# Editing an antibody Fv against a Betaproteobacteria toxin

The target is a toxin from Betaproteobacteria: MSRVRLRPQAELDILEIWTYIAEDNFAAADRWVDALNDSFALWATQPALGRPRDEVDAGLRSLAFGRYVVFYETLADGIDVIRVLHGSRDVDQAFNR

The starting Fv, with VH and VL each numbered sequentially: VH: QVQLVQSGAEVKKPGASVKVSCKASGYTFRVLFFNWMRQAPGQGLEWMGWILAKNGLTKYADKFQGRVTFTLDTSISTAYMELSRLRSDDTAVYYCARGRRRLLLVPVYWGQGTLVTVSS VL: DVVMTQSPLSLPVTLGQPASISCRSSQSLEDNDVGSSLHWYLQKPGQSPQLLIYKISKRFSGVPDRFSGSGSGTDFTLKISRVEAEDVGVYYCMQSSLIDSTFGQGTKLEIK

Modelled complex:
């Protein structure tokens, strides 16, 4: 019932992180992606769980995943993942502000 | 050691398609980015894009978007590049290349090249 | 798209003398552990390109120590401390990233 949608830039973000981990350990990279997808599925059942981030963009929410922050918008039936950023990243720069 | 063996030279007419194969010997096919490049006669190298063997995800250079398709057959460790609606300026040597551990994205090992000639 | 510009495009060199090749990117190449960085290749006559230097300054396995790379931001340099006959060919810089990769135009090194 709950839907997870990934924006193209979020898919690229995830691939960048997977590649970073995989340079060192392929199995750890795959486990990281699996755990992230499990979190997406859980959050899709409770789309309002994340912190509102309207100061970045109207309707945006965020949830932490380890050292990363996942930015998403709610859908009627789940979540729309916009970005997956390292917690040290400049959010304004990542969203072209 | 690691080798990439490409299919043989092709002669094509304008408007046709060509499919070049790149067979990888080696162990970690599923975790590799396979890059495709070309080099027109007397010209420099041009990147065409990559395919990730793990899941078939592709990235194409803008110039080739809509004309090129990368595919895989993981059962025989082979990557493919298909270029459609060929023009005479597509005449080039086409290369596949892949990375290695610690250099996944970097083209480290290159195939021998495949000459594709497009002429009337 | 990142444009890579090499100079010179033709480089005649006397054996035993140093050589230097410049590569400039249209955008800063912030080095990181994922994607974007700069590499150098040699394509000897009739051969496929071979990797010389990766991630700006790291020599690939088997590459002689007379080859060195340096640079940051938009400006990068490959140096050969003493040119040998087997160094003849075309040198390419390349930026790589998950989004795009681009080569410089190439620098043809010849012994004069």
């Amino acid at each position: 019932m709950s839907r997870v949608r990934l924006r193209p830039q979020a898919e690229l973000d995830i691939l960048e992180i997977w590649t970073y981990i995989a340079e060192d350990n392929f199995a750890a990279a795959d486990r990281w992606v699996d755990a992230l997808n499990d979190s997406f599925a859980l959050w899709a059942t409770q789309p309002a769980l994340g912190r509102p981030r309207d100061e970045v963009d109207a309707g945006l929410r965020s949830l932490a995943f380890g050292r990363y922050v996942v930015f998403y918008e709610t859908l009627a039936d789940g979540i729309d993942v916009i970005r997956v950023l390292h917690g040290s990243r400049d959010v304004d720069q990542a969203f072209n502000r | 050691q690691v080798q990439l063996v490409q299919s043989g030279a092709e002669v094509k007419k304008p408007g046709a398609s060509v499919k070049v194969s790149c067979k990888a010997s080696g162990y970690t096919f599923r975790v590799l980015f396979f890059n495709w490049m070309r080099q027109a006669p007397g010209q420099g190298l041009e990147w065409m894009g990559w395919i990730l063997a793990k899941n078939g995800l592709t990235k194409y250079a803008d110039k080739f978007q809509g004309r090129v398709t990368f595919t895989l057959d993981t059962s025989i460790s082979t990557a493919y590049m298909e270029l459609s609606r060929l023009r005479s300026d597509d005449t080039a040597v086409y290369y596949c290349a892949r990375g290695r551990r610690r250099l996944l994205l970097v083209p480290v090992y290159w195939g021998q090249g495949t000459l594709v000639t497009v002429s009337s | 798209d990142v444009v890579m510009t090499q100079s010179p495009l033709s480089l005649p060199v006397t054996l035993g003398q140093p050589a230097s090749i410049s590569c400039r990117s249209s955008q800063s190449l912030e080095d990181n552990d994922v994607g974007s960085s700069l590499h150098w290749y040699l394509q000897k006559p009739g051969q496929s390109p071979q990797l010389l230097i990766y991630k700006i300054s790291k020599r690939f396995s088997g590459v002689p120590d007379r080859f060195s790379g340096s640079g940051s931001g938009t400006d990068f340099t490959l140096k050969i401390s003493r040119v040998e006959a087997e160094d003849v060919g075309v040198y390419y810089c390349m930026q790589s990233s998950l989004i795009d990769s681009t080569f410089g135009q190439g620098t043809k090194l010849e012994i004069k």

All structures and binding outcomes here are computed predictions, not measurements.

Round 1. The edit is VH N55L, in CDR-H2, where the asparagine makes no consistent contact with the target. The N55L variant is predicted to show stronger binding than the starting design and becomes the current lead. The leucine rests against target L15, W18 and V33, and neighbouring VH K54 gains a salt bridge to target D34. A nonpolar side chain probably suits this hydrophobic patch better than an amide.

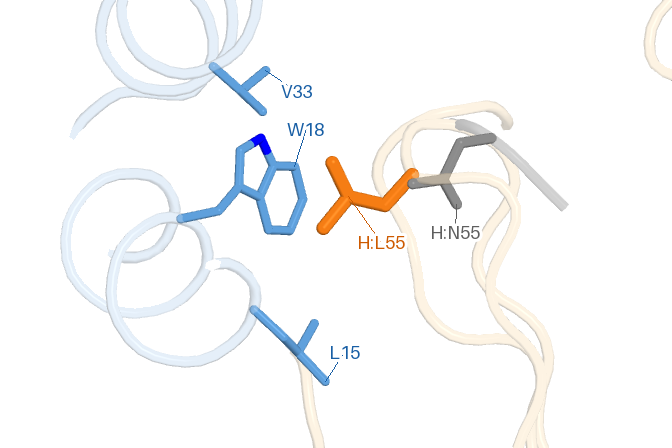
VH N55L beside target L15, W18 and V33, with the old side chain gray, the new one orange and target residues blue. Each close-up shows one of several predicted models, with close polar atoms joined by dashes; a bond that most other predictions lack is treated as absent in the text.

Round 2. Next is VH L32F+K54I. In CDR-H1, L32 grazes target F26, while K54 lies against target W18 and D30 and pairs with D34. All told, the variant is expected to bind about as well as the current lead, which stays. F32 sits more fully against target F26, and I54 keeps the packing but loses the salt bridge. A gain and a loss may cancel, though neither is tested alone.

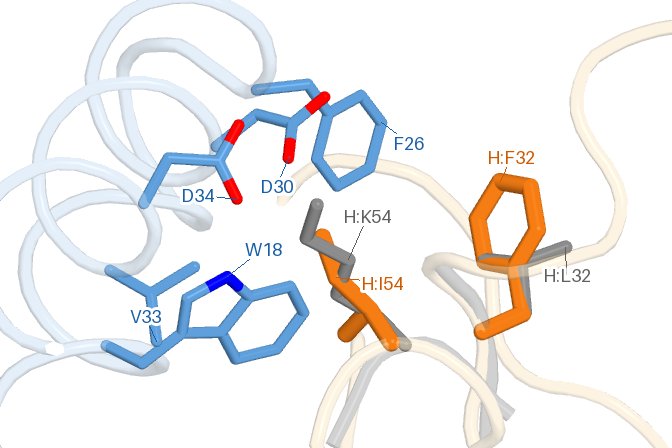
VH L32F+K54I with target W18, F26, D30 and D34.

Round 3. VH V31Y+K54R changes the same lysine along with a CDR-H1 valine that touches target W18 and F26. If these edits are made, predicted binding is better, so both join the current lead. Y31 keeps the aromatic contacts and adds a hydrogen bond to target D30, while R54 forms salt bridges with both D30 and D34. The larger ring, the arginine's broad charged group or both could be responsible.

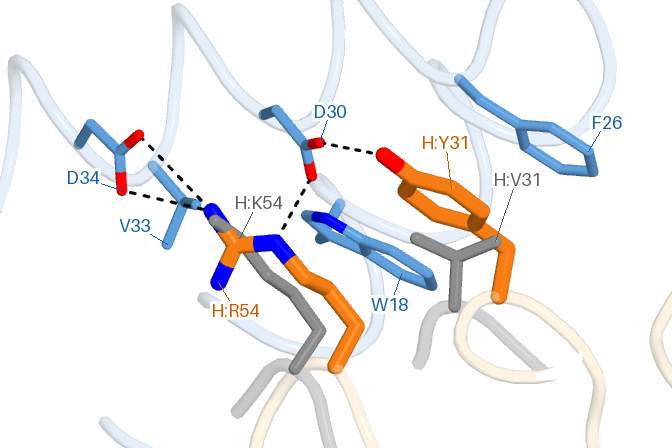
VH V31Y+K54R with target W18, F26, D30 and D34.

Round 4. VH Y31A replaces the tyrosine that contacts target W18, F26 and D30. Relative to the current lead, Y31A makes the Fv a poorer predicted binder, and the tyrosine stays. Alanine reaches only target F26. Its methyl group is probably too small to cover both aromatic residues, and the hydrogen bond is gone as well.

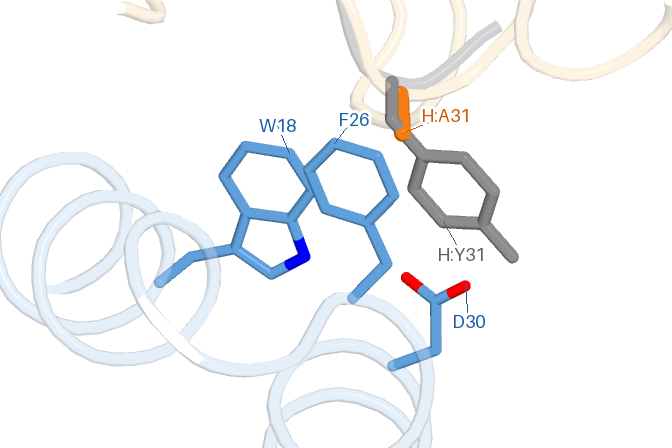
VH Y31A with target W18, F26 and D30.

Round 5. VH L57K alters a CDR-H2 leucine lying against target E11 and L15. The L57K variant is predicted to bind on par with the current lead and is not kept. The lysine forms a salt bridge with target E11, but both it and VH F33 lose contact with L15. The new charge pair seems to do no more than repay the lost packing.

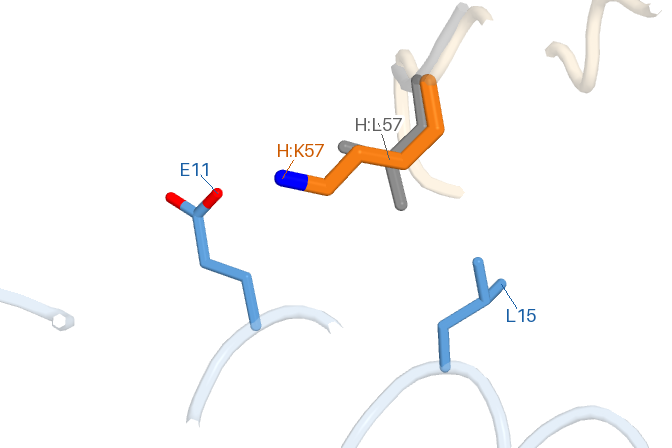
VH L57K with target E11 and L15.

Round 6. VH R54I swaps out the arginine that leans on target W18 and pairs with D30 and D34. All told, the R54I variant is modelled to bind far more weakly than the current lead and is dropped. Isoleucine still touches target W18 and D30 but forms neither salt bridge, suggesting that charge matters here. Its milder showing in round 2 may reflect having only one bridge to lose, or compensation from L32F.

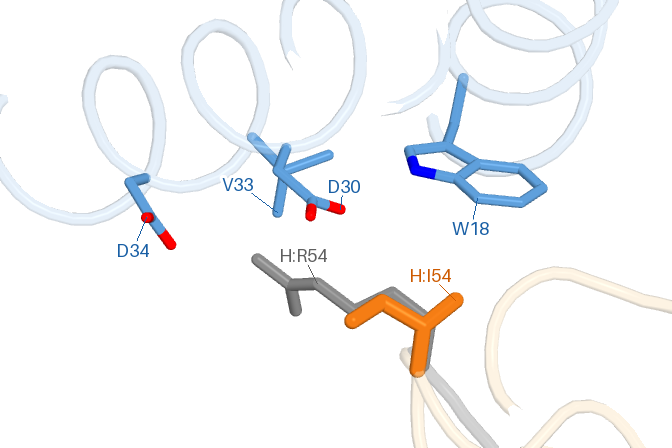
VH R54I with target W18, D30, V33 and D34.

Round 7. VL I99Q changes a CDR-L3 isoleucine in contact with target L12. If I99Q is made, binding is expected to be comparable, and the current lead stands. Glutamine also rests on target L12, while VL V34 picks up target T19 and Y20. The glutamine's methylene groups may supply all the packing this spot needs.

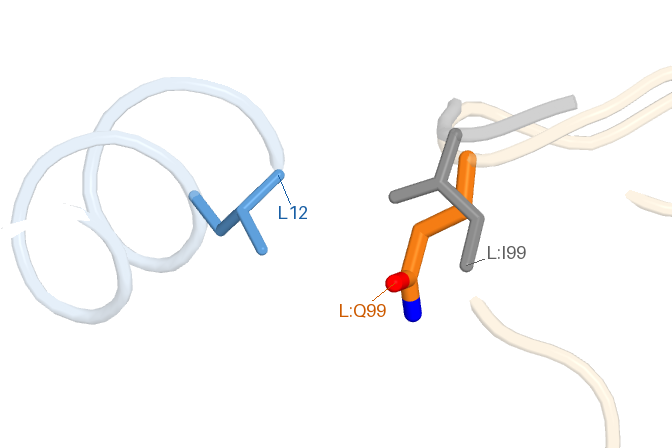
VL I99Q with target L12.

Round 8. VH L55F+L104G edits two leucines. L55 covers target L15, W18 and V33, while L104, in CDR-H3, meets target A22, E23 and F26 and hydrogen-bonds to E23 through its backbone. Relative to the current lead, the pair makes the Fv a poorer predicted binder and is set aside. F55 loses target V33, G104 only skims T19 and E23, and VH R54 loses its bridge to D34. New VL contacts, including salt bridges to target E23 and R83, apparently fail to compensate. An ill-fitting ring or the missing CDR-H3 side chain could explain the drop.

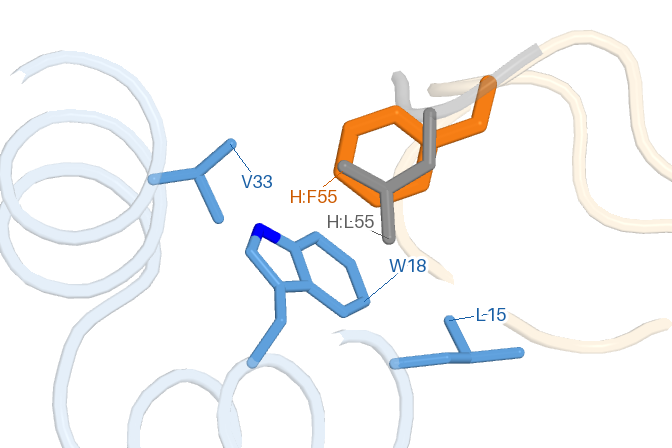
VH L55F with target L15, W18 and V33.

Round 9. VH R102G removes a CDR-H3 arginine that forms a salt bridge with target D24 and a backbone hydrogen bond to E23. The R102G variant is predicted to show binding on par with the current lead, so the arginine remains. Glycine gives up the bridge but keeps the hydrogen bond and adds another to the backbone of target E23. Either the bridge contributes little or the extra bond replaces it.

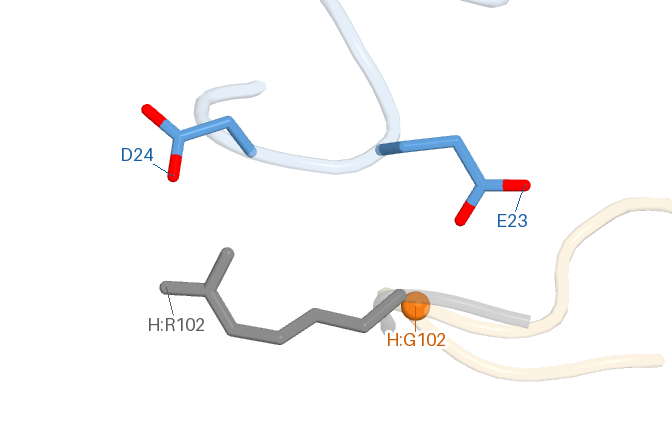
VH R102G with target E23 and D24.

Round 10. VH T28F replaces a CDR-H1 threonine that sits against target F26. All told, the T28F variant is computed to bind much like the current lead and is not adopted. The phenylalanine finds no lasting contact with the target, which suggests that the threonine's contribution is small.

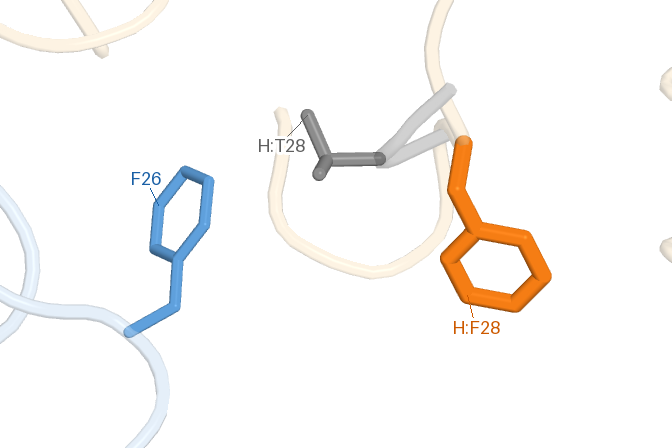
VH T28F with target F26.

Round 11. VH L32V+L55V shortens the leucine that brushes target F26 and the one covering target L15, W18 and V33. If both edits are made, predicted binding is far poorer, and the current lead holds. Neither valine keeps a consistent target contact, and VH R54 loses its bridge to target D34. Given round 1, position 55 is the likelier cause, although this pair cannot separate the two.

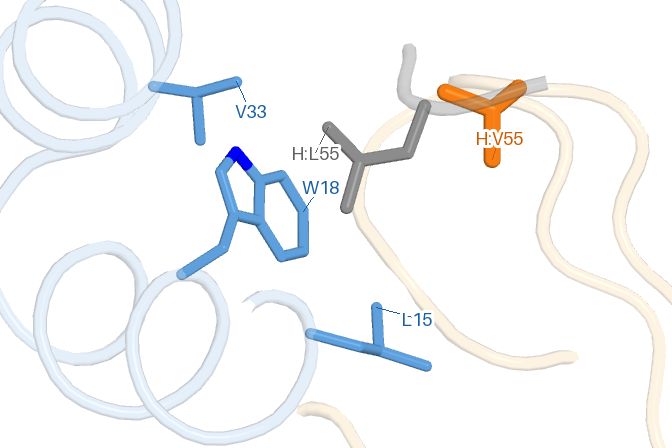
VH L55V with target L15, W18 and V33.

Round 12. VH T28A+W50I changes the threonine beside target F26 and a CDR-H2 tryptophan resting on target L15. Relative to the current lead, these edits make the Fv a poorer predicted binder, and neither is kept. A28 hardly reaches target F26 and I50 loses L15, though VH F33 and L105 gain contacts with target W18 and T19, respectively. Since position 28 tolerates losing its contact in round 10, the missing tryptophan is the main suspect.

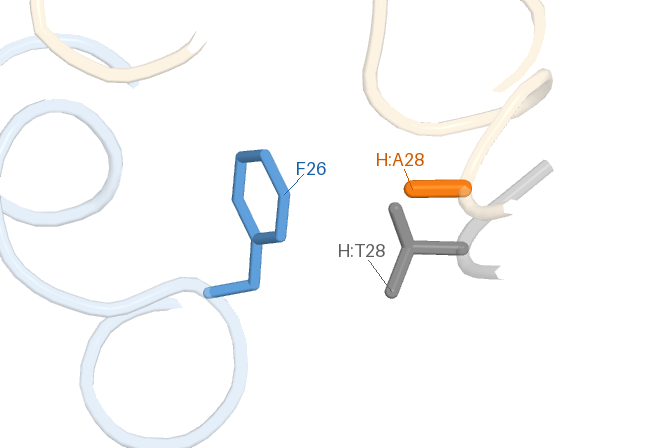
VH T28A with target F26.

Round 13. VH F33D puts aspartate in place of a CDR-H1 phenylalanine that touches target L15 and T19. The F33D variant is expected to show much weaker binding than the current lead and is discarded. The complex cannot be modelled reliably, so there are no new contacts to explain the result. Plausibly, it is costly to trade a ring for a negative charge beside a hydrophobic patch on an already acidic surface.

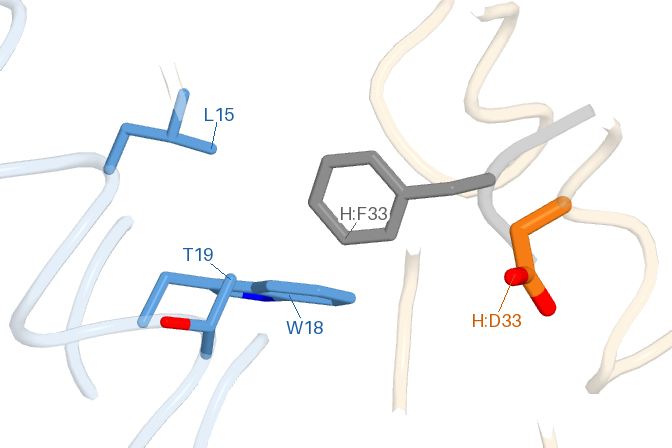
VH F33D with target L15, W18 and T19.

Round 14. VH Y31M replaces the tyrosine that lies across target W18 and F26 and hydrogen-bonds to D30. All told, the Y31M variant is predicted to bind more strongly than the current lead and takes its place. Methionine keeps both aromatic contacts but leaves target D30, where VH R54 trades packing for a hydrogen bond to the target backbone. The tyrosine's hydrogen bond thus looks dispensable, and a flexible nonpolar chain may fit the two rings better.

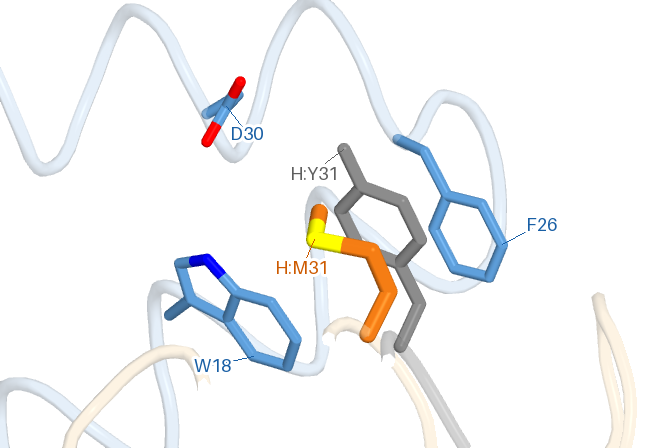
VH Y31M with target W18, F26 and D30.

Round 15. VH R102D reverses the charge of the arginine paired with target D24. If R102D is made, binding is expected to be far poorer, so the current lead is unchanged. The aspartate only grazes target E23, the salt bridge disappears, and VH L103 loses its backbone hydrogen bond to E23. Because glycine is tolerated here, repulsion from target E23 and D24 is a likelier explanation than the lost bridge alone.

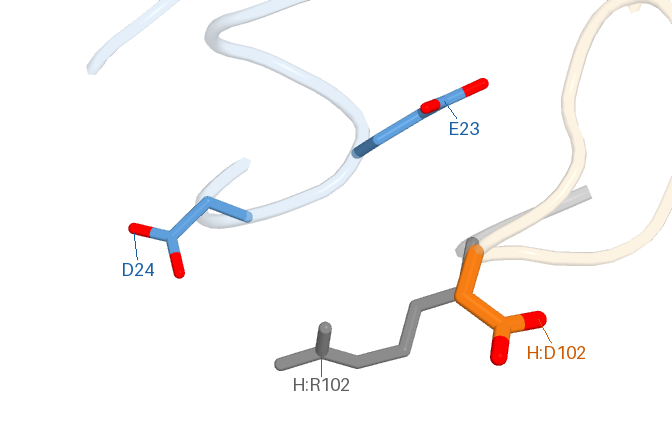
VH R102D with target E23 and D24.

The best design overall is the round 14 variant, carrying VH V31M+K54R+N55L: VH: QVQLVQSGAEVKKPGASVKVSCKASGYTFRMLFFNWMRQAPGQGLEWMGWILARLGLTKYADKFQGRVTFTLDTSISTAYMELSRLRSDDTAVYYCARGRRRLLLVPVYWGQGTLVTVSS VL: DVVMTQSPLSLPVTLGQPASISCRSSQSLEDNDVGSSLHWYLQKPGQSPQLLIYKISKRFSGVPDRFSGSGSGTDFTLKISRVEAEDVGVYYCMQSSLIDSTFGQGTKLEIK

It is predicted to bind far better than the starting design, with moderate confidence in the modelled interface.

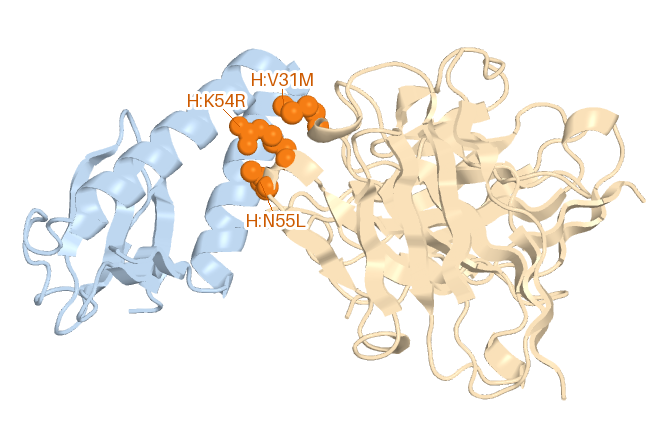
The final complex, with the target pale blue, the binder pale orange and side chains that differ from the start as orange spheres.

The predictions favor a binder that covers the target's helical hydrophobic surface and complements the acids around it. That means leucine at VH 55 against target L15, W18 and V33, methionine at VH 31 across target W18 and F26, and arginine at VH 54 pairing with target D30 and D34. They also favor keeping VH F33 and, on the less direct evidence of paired edits, VH W50 and L104.

VH 28, 57 and 102 and VL 99 each tolerate a substitution without predicted gain. The things to avoid are short side chains at VH 31 or 55, loss of the positive charge at VH 54, and acidic residues at VH 33 or 102.